# Designing an antibody Fv against a Herbaspirillum DUF86 protein

The target is a DUF86 domain-containing protein from Herbaspirillum: MLNSHAQDIASRYMLIVTRLAEMAGANLIVGDLVRAATRNCLVAMHAAGAECAEIRRWVGGLIGEHISSSAIPNARAMDTWVNARNHMEFLLFIEEHDELAGRAGFNAQRAKTFH

The starting Fv, numbered sequentially along each chain, is: VH: QVQLVQSGAEVKKPGSSVKVSCKASGGDSEEYFIGWVRQAPGQGLEWVGSVFPFYGTANYARKFQGRVTITADKSSNIAYMELTSLRFEDTAVYYCARAPPLFDGRTGKAYPAYVDVWGQGTTVTVSS VL: QSALTQPPSASGSPGQSVTISCTGTYNDEESPDYVSWYQQHAGKVPKLMIFEARFRPSGVPDRFSGSKSGNTASLTVSGLQAEDEADYYCSSVDDDDHHAVFGGGTKLTVL

Co-folded model of the target and the binder:
Amino acid sequence: MLNSHAQDIASRYMLIVTRLAEMAGANLIVGDLVRAATRNCLVAMHAAGAECAEIRRWVGGLIGEHISSSAIPNARAMDTWVNARNHMEFLLFIEEHDELAGRAGFNAQRAKTFH
Amino acid sequence: QVQLVQSGAEVKKPGSSVKVSCKASGGDSEEYFIGWVRQAPGQGLEWVGSVFPFYGTANYARKFQGRVTITADKSSNIAYMELTSLRFEDTAVYYCARAPPLFDGRTGKAYPAYVDVWGQGTTVTVSS
Amino acid sequence: QSALTQPPSASGSPGQSVTISCTGTYNDEESPDYVSWYQQHAGKVPKLMIFEARFRPSGVPDRFSGSKSGNTASLTVSGLQAEDEADYYCSSVDDDDHHAVFGGGTKLTVL
Repeated sequence: MLNSHAQDIASRYMLIVTRLAEMAGANLIVGDLVRAATRNCLVAMHAAGAECAEIRRWVGGLIGEHISSSAIPNARAMDTWVNARNHMEFLLFIEEHDELAGRAGFNAQRAKTFH
Repeated sequence: QVQLVQSGAEVKKPGSSVKVSCKASGGDSEEYFIGWVRQAPGQGLEWVGSVFPFYGTANYARKFQGRVTITADKSSNIAYMELTSLRFEDTAVYYCARAPPLFDGRTGKAYPAYVDVWGQGTTVTVSS
Repeated sequence: QSALTQPPSASGSPGQSVTISCTGTYNDEESPDYVSWYQQHAGKVPKLMIFEARFRPSGVPDRFSGSKSGNTASLTVSGLQAEDEADYYCSSVDDDDHHAVFGGGTKLTVL
């Protein structure tokens, strides 16, 4: 079971992505903001003691449920949720790959999150 | 927004090699696979292989294993596909393709999920 | 080795619906949820129409829809229009080799 502090971080992240998806639906460009919010969520959850597998299961589950069950109003909003999930999976993969290779964790990651 | 721009057409003799480039612009290419898909005249789409630029790791379809090398230069955002020992049947249009990674938590490996951006294609003609 | 089977052709009249199937014949116990569909007009670059079995990317008309049942994914084109005449390819992941595979393609003719 994911600890309550990490769950609260994930819940706040879901609210942020919901707002960014609304902005994308209104034709605002949000890609860098989505990537930054996703990284901040994962770093904070990891610092709160969540393992990568727990984060993938919990946050991935929340995003997947939202995509599958929600009346997402348009394709731009959908793209925003898909981009959030894809970036989460990328960051988790790098963290897991670096751990398997014996490199430092999230603190050593160099993500090009702003362009 | 994201564009993939490929190098120009090539005419090659059997037994030689070809190296096609693919430059990504307008996005963060290192977190996406760059794949290569070919299409011979009048034929369907055929996956060749891909590279994950962040780690430089590549995977190749079994048909091309041993003849293809796919690489990425993260500093320039250019990926390359080199195909050696060319045969007449290698005549095709070669597309580069951007694909979000799909991660298999069971094995810790990633693979291209779907192609969201296509390059314009590079025609490679193998003739004597 | 192709893991995905499509009919070689399909046809329909303007305004009708046409469904194209994609069956995973190799590793079909793996999920076809990661099935994607591409449209290719003659001489043109392929275009993503459906990803993850049922989602449309931005810019794809809502008359294109995707679904799955068991090891078979389907692309449905409703309200068929002349410009829908093209080749359609499904694609999925080959779990054994961790790379993409394509179906053989379906030529859609609008009568």

All structures and effects on binding described here are computed, and none has been tested by experiment.

## CDR-L2 and the VH aromatics

The first replacement is VL R54K, in CDR-L2, where the arginine donates a hydrogen bond to target S68. Compared with the starting design, it is predicted to preserve affinity. The lysine keeps the charge but finds no stable partner, while VH P100 comes to rest against target N86. The bond to S68 seems dispensable, and the starting design stays in place.

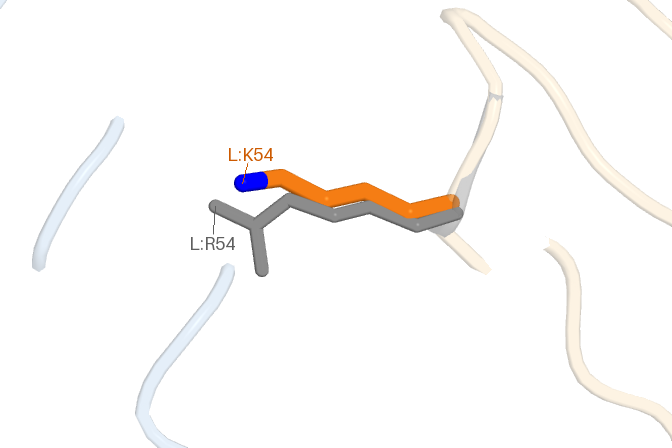
VL R54K, with the old binder overlaid on the new pose and no target residue near enough to draw; close-ups show old side chains in gray, new ones in orange and target residues in blue. Only one of the repeated predictions is pictured each time, with dashes for its possible hydrogen bonds; the text follows the consensus of the predictions, so the two can differ.

Next comes VH Y32F/F54M. Y32, in CDR-H1, has no lasting contact with the target, whereas F54, in CDR-H2, lies against target F90 and I94. With this pair adopted, the binder is expected to bind more loosely. The variant cannot be placed reliably, so its contacts are unknown. A flexible methionine may fit that hydrophobic surface poorly, but the loss of the tyrosine hydroxyl could also matter.

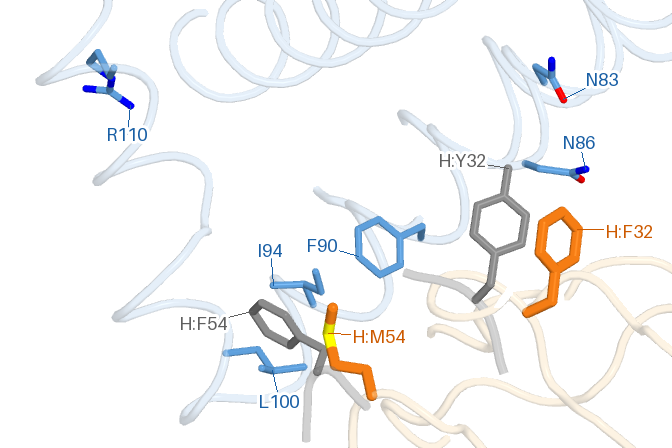
VH Y32F/F54M, with target N83, N86, F90, I94, L100 and R110.

VH D28Y/F54K changes a CDR-H1 aspartate that has no consistent partner, along with the same phenylalanine over target F90 and I94. In the model, the pair hinders binding, and again the position of the Fv is uncertain. Burying a lysine against hydrocarbon would be costly, although its effect cannot be separated from that of D28Y.

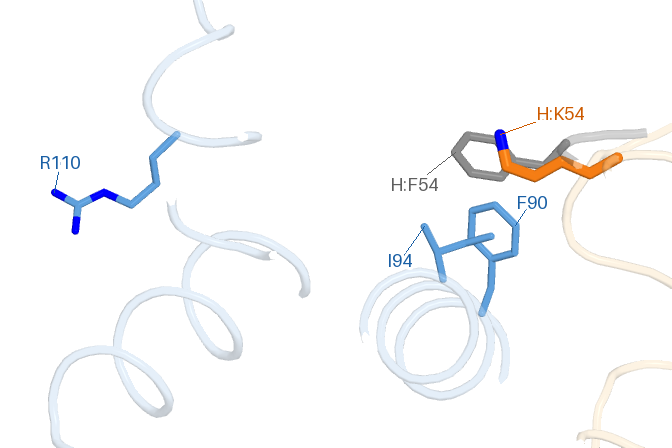
The VH F54K site in D28Y/F54K, with target F90, I94 and R110.

VH E31T/F103M alters two contacting residues. E31, in CDR-H1, hydrogen-bonds to target H87 and leans on F90, while F103, in CDR-H3, meets target F93. The variant's predicted affinity is lower than that of the starting design, and no dependable binding mode emerges. Threonine may be too short to reach the histidine, and methionine lacks a flat face to offer the target's ring. Either could account for the loss.

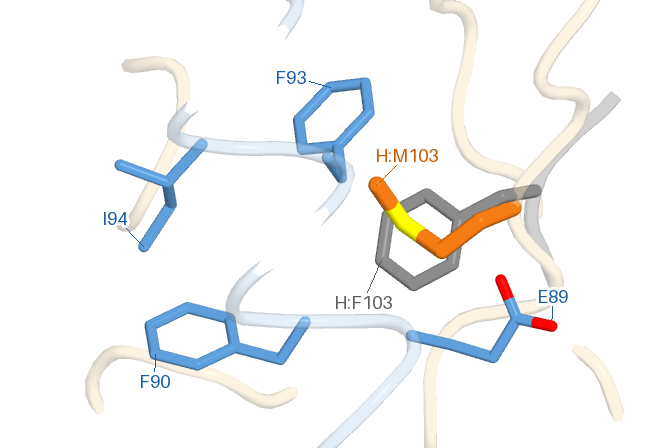
The VH F103M site in E31T/F103M, overlaid on the earlier design's pose, with target E89, F90, F93 and I94.

VH F54E/K109L replaces the ring beside target F90 and I94, together with a CDR-H3 lysine that makes no regular contact. It is predicted to reduce affinity, and its placement is also unresolved. I suspect the cost of stripping water from a carboxylate next to nonpolar residues, but K109L may contribute. The starting design remains the best design so far.

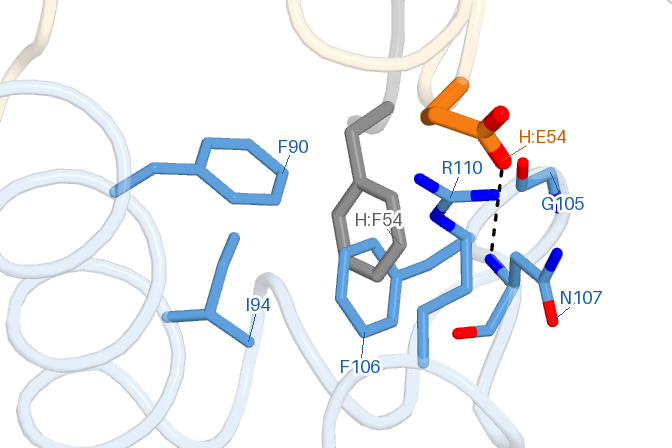
The VH F54E site in F54E/K109L, with target F90, I94, G105, F106, N107 and R110.

VH F54V changes that phenylalanine alone, putting a small branched side chain where the ring meets target F90 and I94. The modeled binder binds about as before. Valine touches both residues, and VL S58 gains a hydrogen bond to target D79. Position 54 apparently does not require a ring, since a compact hydrophobic group can serve. With no clear gain, phenylalanine stays.

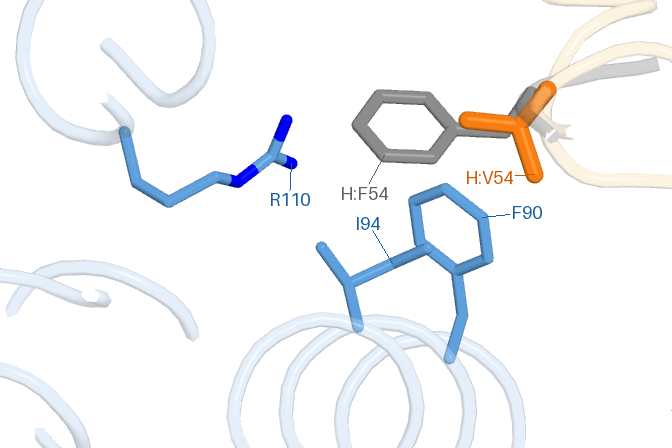
VH F54V, with target F90, I94 and R110.

## CDR-H3 and CDR-H1

VH P100N/A110P removes one proline from CDR-H3 and introduces another. P100 only grazes target N86, and A110 sits against target F93. For this binder, the pair is predicted to help binding, and it becomes the best design so far.

The local contacts hardly change: N100 still just brushes N86, and P110 still meets F93. The Fv shifts on the target, however, and VH Y55 loses its hydrogen bond to target D98. Because proline restricts the backbone, the pair may favor a better-fitting loop shape. The contacts do not explain the gain, and neither replacement can be credited alone.

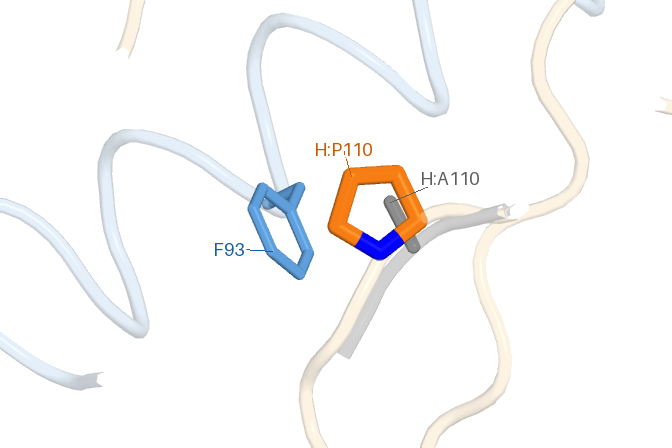
The VH A110P site in P100N/A110P, with target F93.

On this new background, VH Y32H replaces the CDR-H1 tyrosine, which still has no steady partner. The computed affinity is about the same as that of the best design so far. Histidine makes no lasting contact either, as fits a position outside the main interface, and it is not kept.

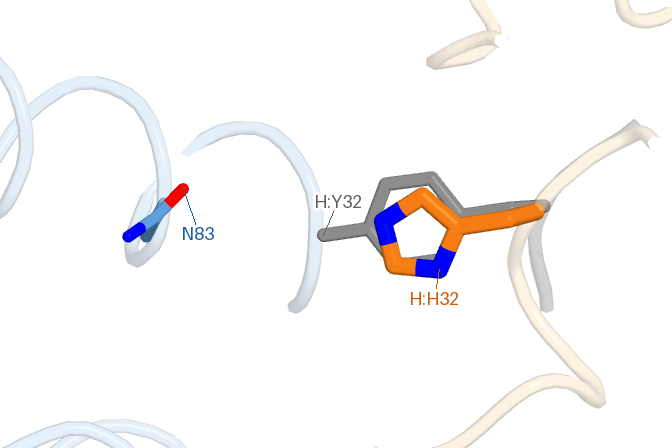
VH Y32H, with target N83.

## CDR-L2 and the VH loops in combination

VL F55L lies in CDR-L2, where the phenylalanine rests against target I67 and M78. Compared with the best design so far, it is predicted to enhance affinity greatly, and it is carried forward.

Leucine keeps both hydrophobic contacts, and two more appear elsewhere: VH Y114 hydrogen-bonds to target N86, and VL S58 settles against target R76. My reading is that the smaller side chain fills this patch adequately while letting both chains seat more closely.

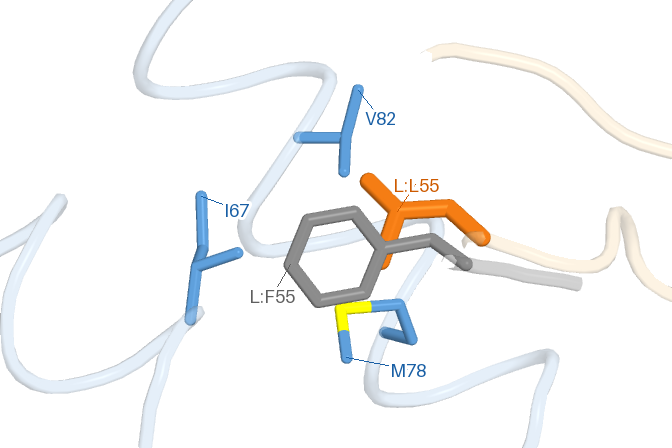
VL F55L, with target I67, M78 and V82.

VH G105F adds a ring at a CDR-H3 glycine that has no stable contact with the target. With this replacement, the binder is expected to bind much more loosely, so it is dropped. The ring only skims target R56 and E89, while VL S58 loses its contact with target R76 and both hydrogen bonds to D79. Added bulk, or the loss of glycine's backbone freedom, may disturb how the Fv sits.

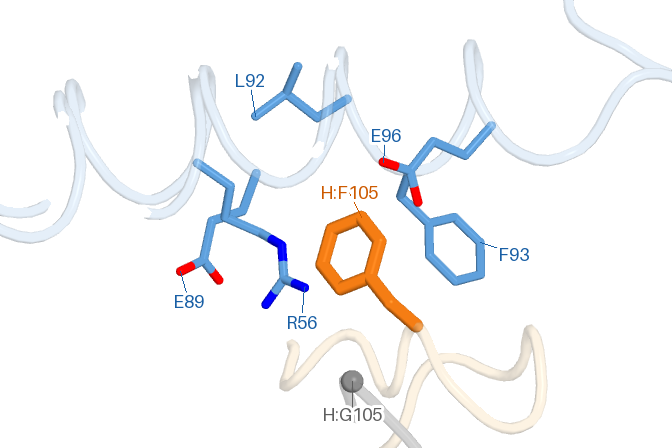
VH G105F, with the old binder overlaid on the new pose and target R56, E89, L92, F93 and E96 drawn.

The next variant combines VH F54E with VL L55F. The VH phenylalanine covers target F90 and I94, and the VL leucine touches target I67 and M78. The combination hinders binding in the prediction and is set aside.

The glutamate makes only glancing contact with target F90 and R103, without a salt bridge to the arginine. The restored VL phenylalanine meets the same two residues as leucine. Undoing F55L could explain the decline by itself, though the thinner packing at VH position 54 probably adds to it.

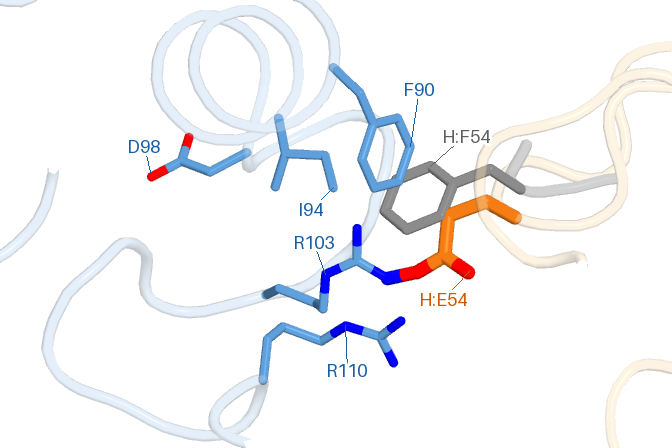
The VH F54E site in the variant that also carries VL L55F, with target F90, I94, D98, R103 and R110.

VH P110L with VL S58T also changes both chains. P110 lies against target F93. S58, in CDR-L2, nestles against target A75 and R76 and makes two hydrogen bonds to D79, one involving backbone. The predicted affinity is far lower than that of the best design so far, and the variant has no trustworthy placement. Threonine's extra methyl group may crowd a snug site, or leucine may undo a loop shape that proline supports.

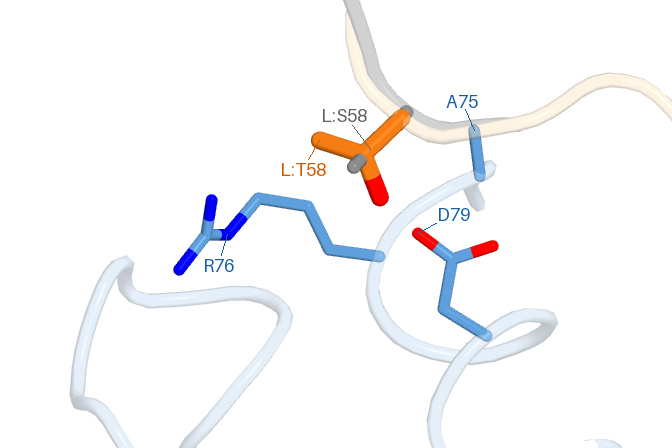
The VL S58T site in the variant that also carries VH P110L, overlaid on the earlier design's pose, with target A75, R76 and D79.

VH Y55K with VL S58R introduces two positive charges. The CDR-H2 tyrosine contacts target F93, and the serine is held by target A75, R76 and D79. This variant is predicted to reduce affinity sharply and, like the previous one, is discarded.

The lysine has only marginal contact with target F93 and H97. The arginine lies against target R76, bringing like charges together, and the hydrogen bonds to D79 are gone. One might expect it to pair with that aspartate, but it does not. Repulsion, lost hydrogen bonds and lost aromatic packing could all contribute.

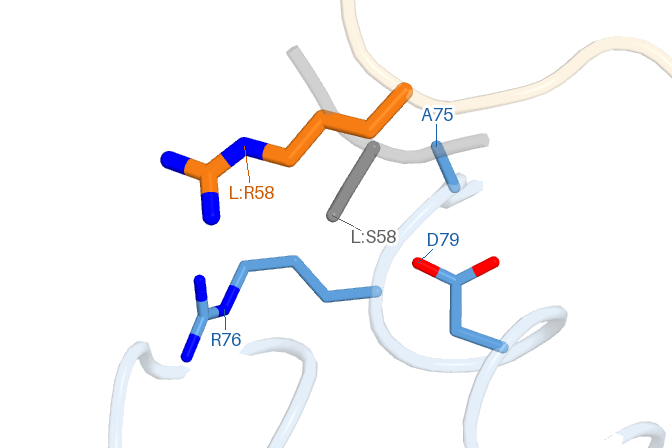
The VL S58R site in the variant that also carries VH Y55K, with target A75, R76 and D79.

## The VH loops around target F90 and F93

VH F54Y adds a hydroxyl to the ring that covers target F90 and I94. Once it is adopted, the modeled binder binds more tightly, making this the best design so far.

Tyrosine retains both contacts, extends to target D98 and R103, and hydrogen-bonds to D98, which VH Y55 had released earlier. It seems to suit the site by keeping a hydrophobic body over the nonpolar patch and placing its polar tip at the edge. Valine supplies only the hydrophobic part, and the charged replacements supply it poorly.

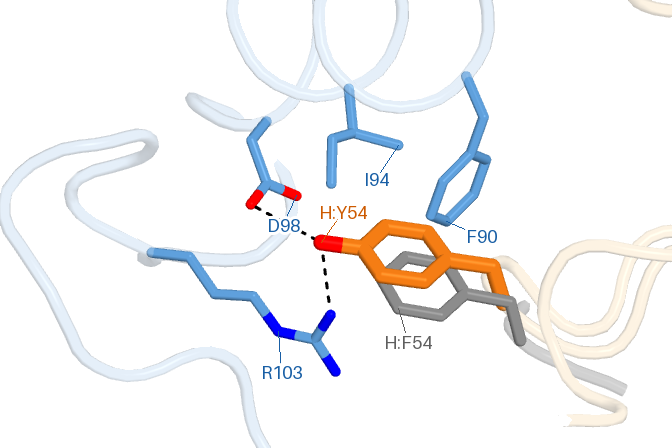
VH F54Y, with target F90, I94, D98 and R103.

VH F103L replaces the CDR-H3 ring, which now spans target E89, F90 and F93. For this binder, it is predicted to hinder binding severely, so phenylalanine stays.

Leucine reaches E89 and F93 but not F90, and the Fv shifts. VH Y54 leaves target F90, VH Y55 leaves target F93, and VH E31 trades its hydrogen bond to target H87 for a salt bridge with R39. New contacts from VH F52 to target I94 and from VH P101 to target F90 evidently do not compensate. F103 probably holds the aromatic cluster in register, which would also fit the earlier result with methionine.

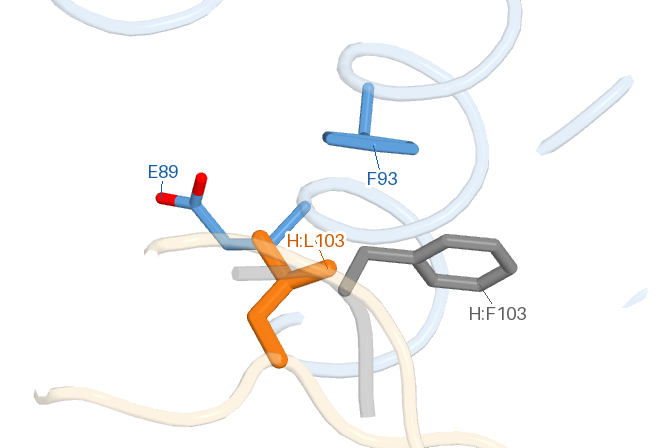
VH F103L, with the old binder overlaid on the new pose and target E89 and F93 drawn.

VH G105F/G108R replaces two CDR-H3 glycines. G105 has no regular partner, and G108 lightly touches target F93 and H97. The computed affinity is lower than that of the best design so far, and the pair is not kept.

This time F105 lies against target R56, E89, L92 and F93, and R108 reaches target L100, but VH Y114 loses its hydrogen bond to target N86. Both variants containing F105 give up polar contacts elsewhere, which suggests that a ring here disturbs the wider fit even when it finds partners. The share due to G108R is unknown.

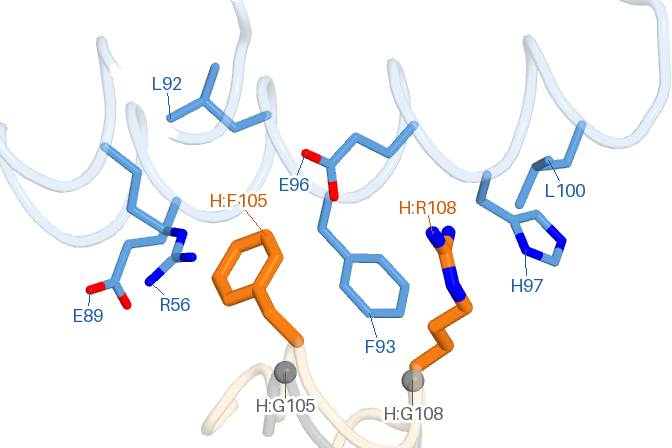
VH G105F/G108R, with target R56, E89, L92, F93, E96, H97 and L100.

## What this target wants from a binder

The best design overall carries VH F54Y/P100N/A110P and VL F55L. Its interface is modeled with confidence, and its predicted affinity is far above that of the starting Fv.

Its sequence is: VH: QVQLVQSGAEVKKPGSSVKVSCKASGGDSEEYFIGWVRQAPGQGLEWVGSVFPYYGTANYARKFQGRVTITADKSSNIAYMELTSLRFEDTAVYYCARANPLFDGRTGKPYPAYVDVWGQGTTVTVSS VL: QSALTQPPSASGSPGQSVTISCTGTYNDEESPDYVSWYQQHAGKVPKLMIFEARLRPSGVPDRFSGSKSGNTASLTVSGLQAEDEADYYCSSVDDDDHHAVFGGGTKLTVL

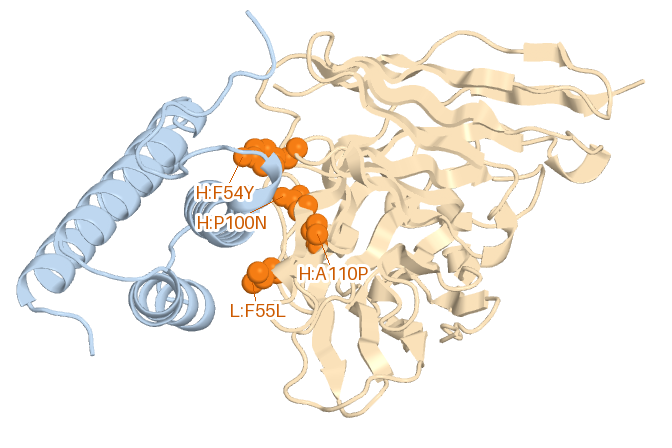
The final complex, with the target in pale blue, the binder in pale orange and side chains that differ from the start as orange spheres.

The predictions favor a hydrophobic, largely aromatic cover for the helical surface formed by target F90, F93 and I94. VH F52, Y54, Y55, F103 and P110 provide it. Position 103 does best with its phenylalanine. Position 54 tolerates valine but prefers tyrosine, which also bonds to target D98.

Polar contacts surround this core. In the final model, VH D28 forms a salt bridge with target R35, VH E31 hydrogen-bonds to target H87, and VH N100 and Y114 both hydrogen-bond to target N86. N100 and P110 are supported only as a pair.

On the VL side, the models favor leucine over phenylalanine at position 55, beside target I67, and a small serine at position 58 to bond with target D79. VL F51 covers target V82 and VL E52 pairs with target R85, though neither was varied.

The predictions argue against a bulky ring at VH G105 and against leucine at VH 103. Less directly, since these replacements came with others, they also disfavor charges at VH 54 and 55 and larger side chains at VL 58, especially a positive one beside target R76.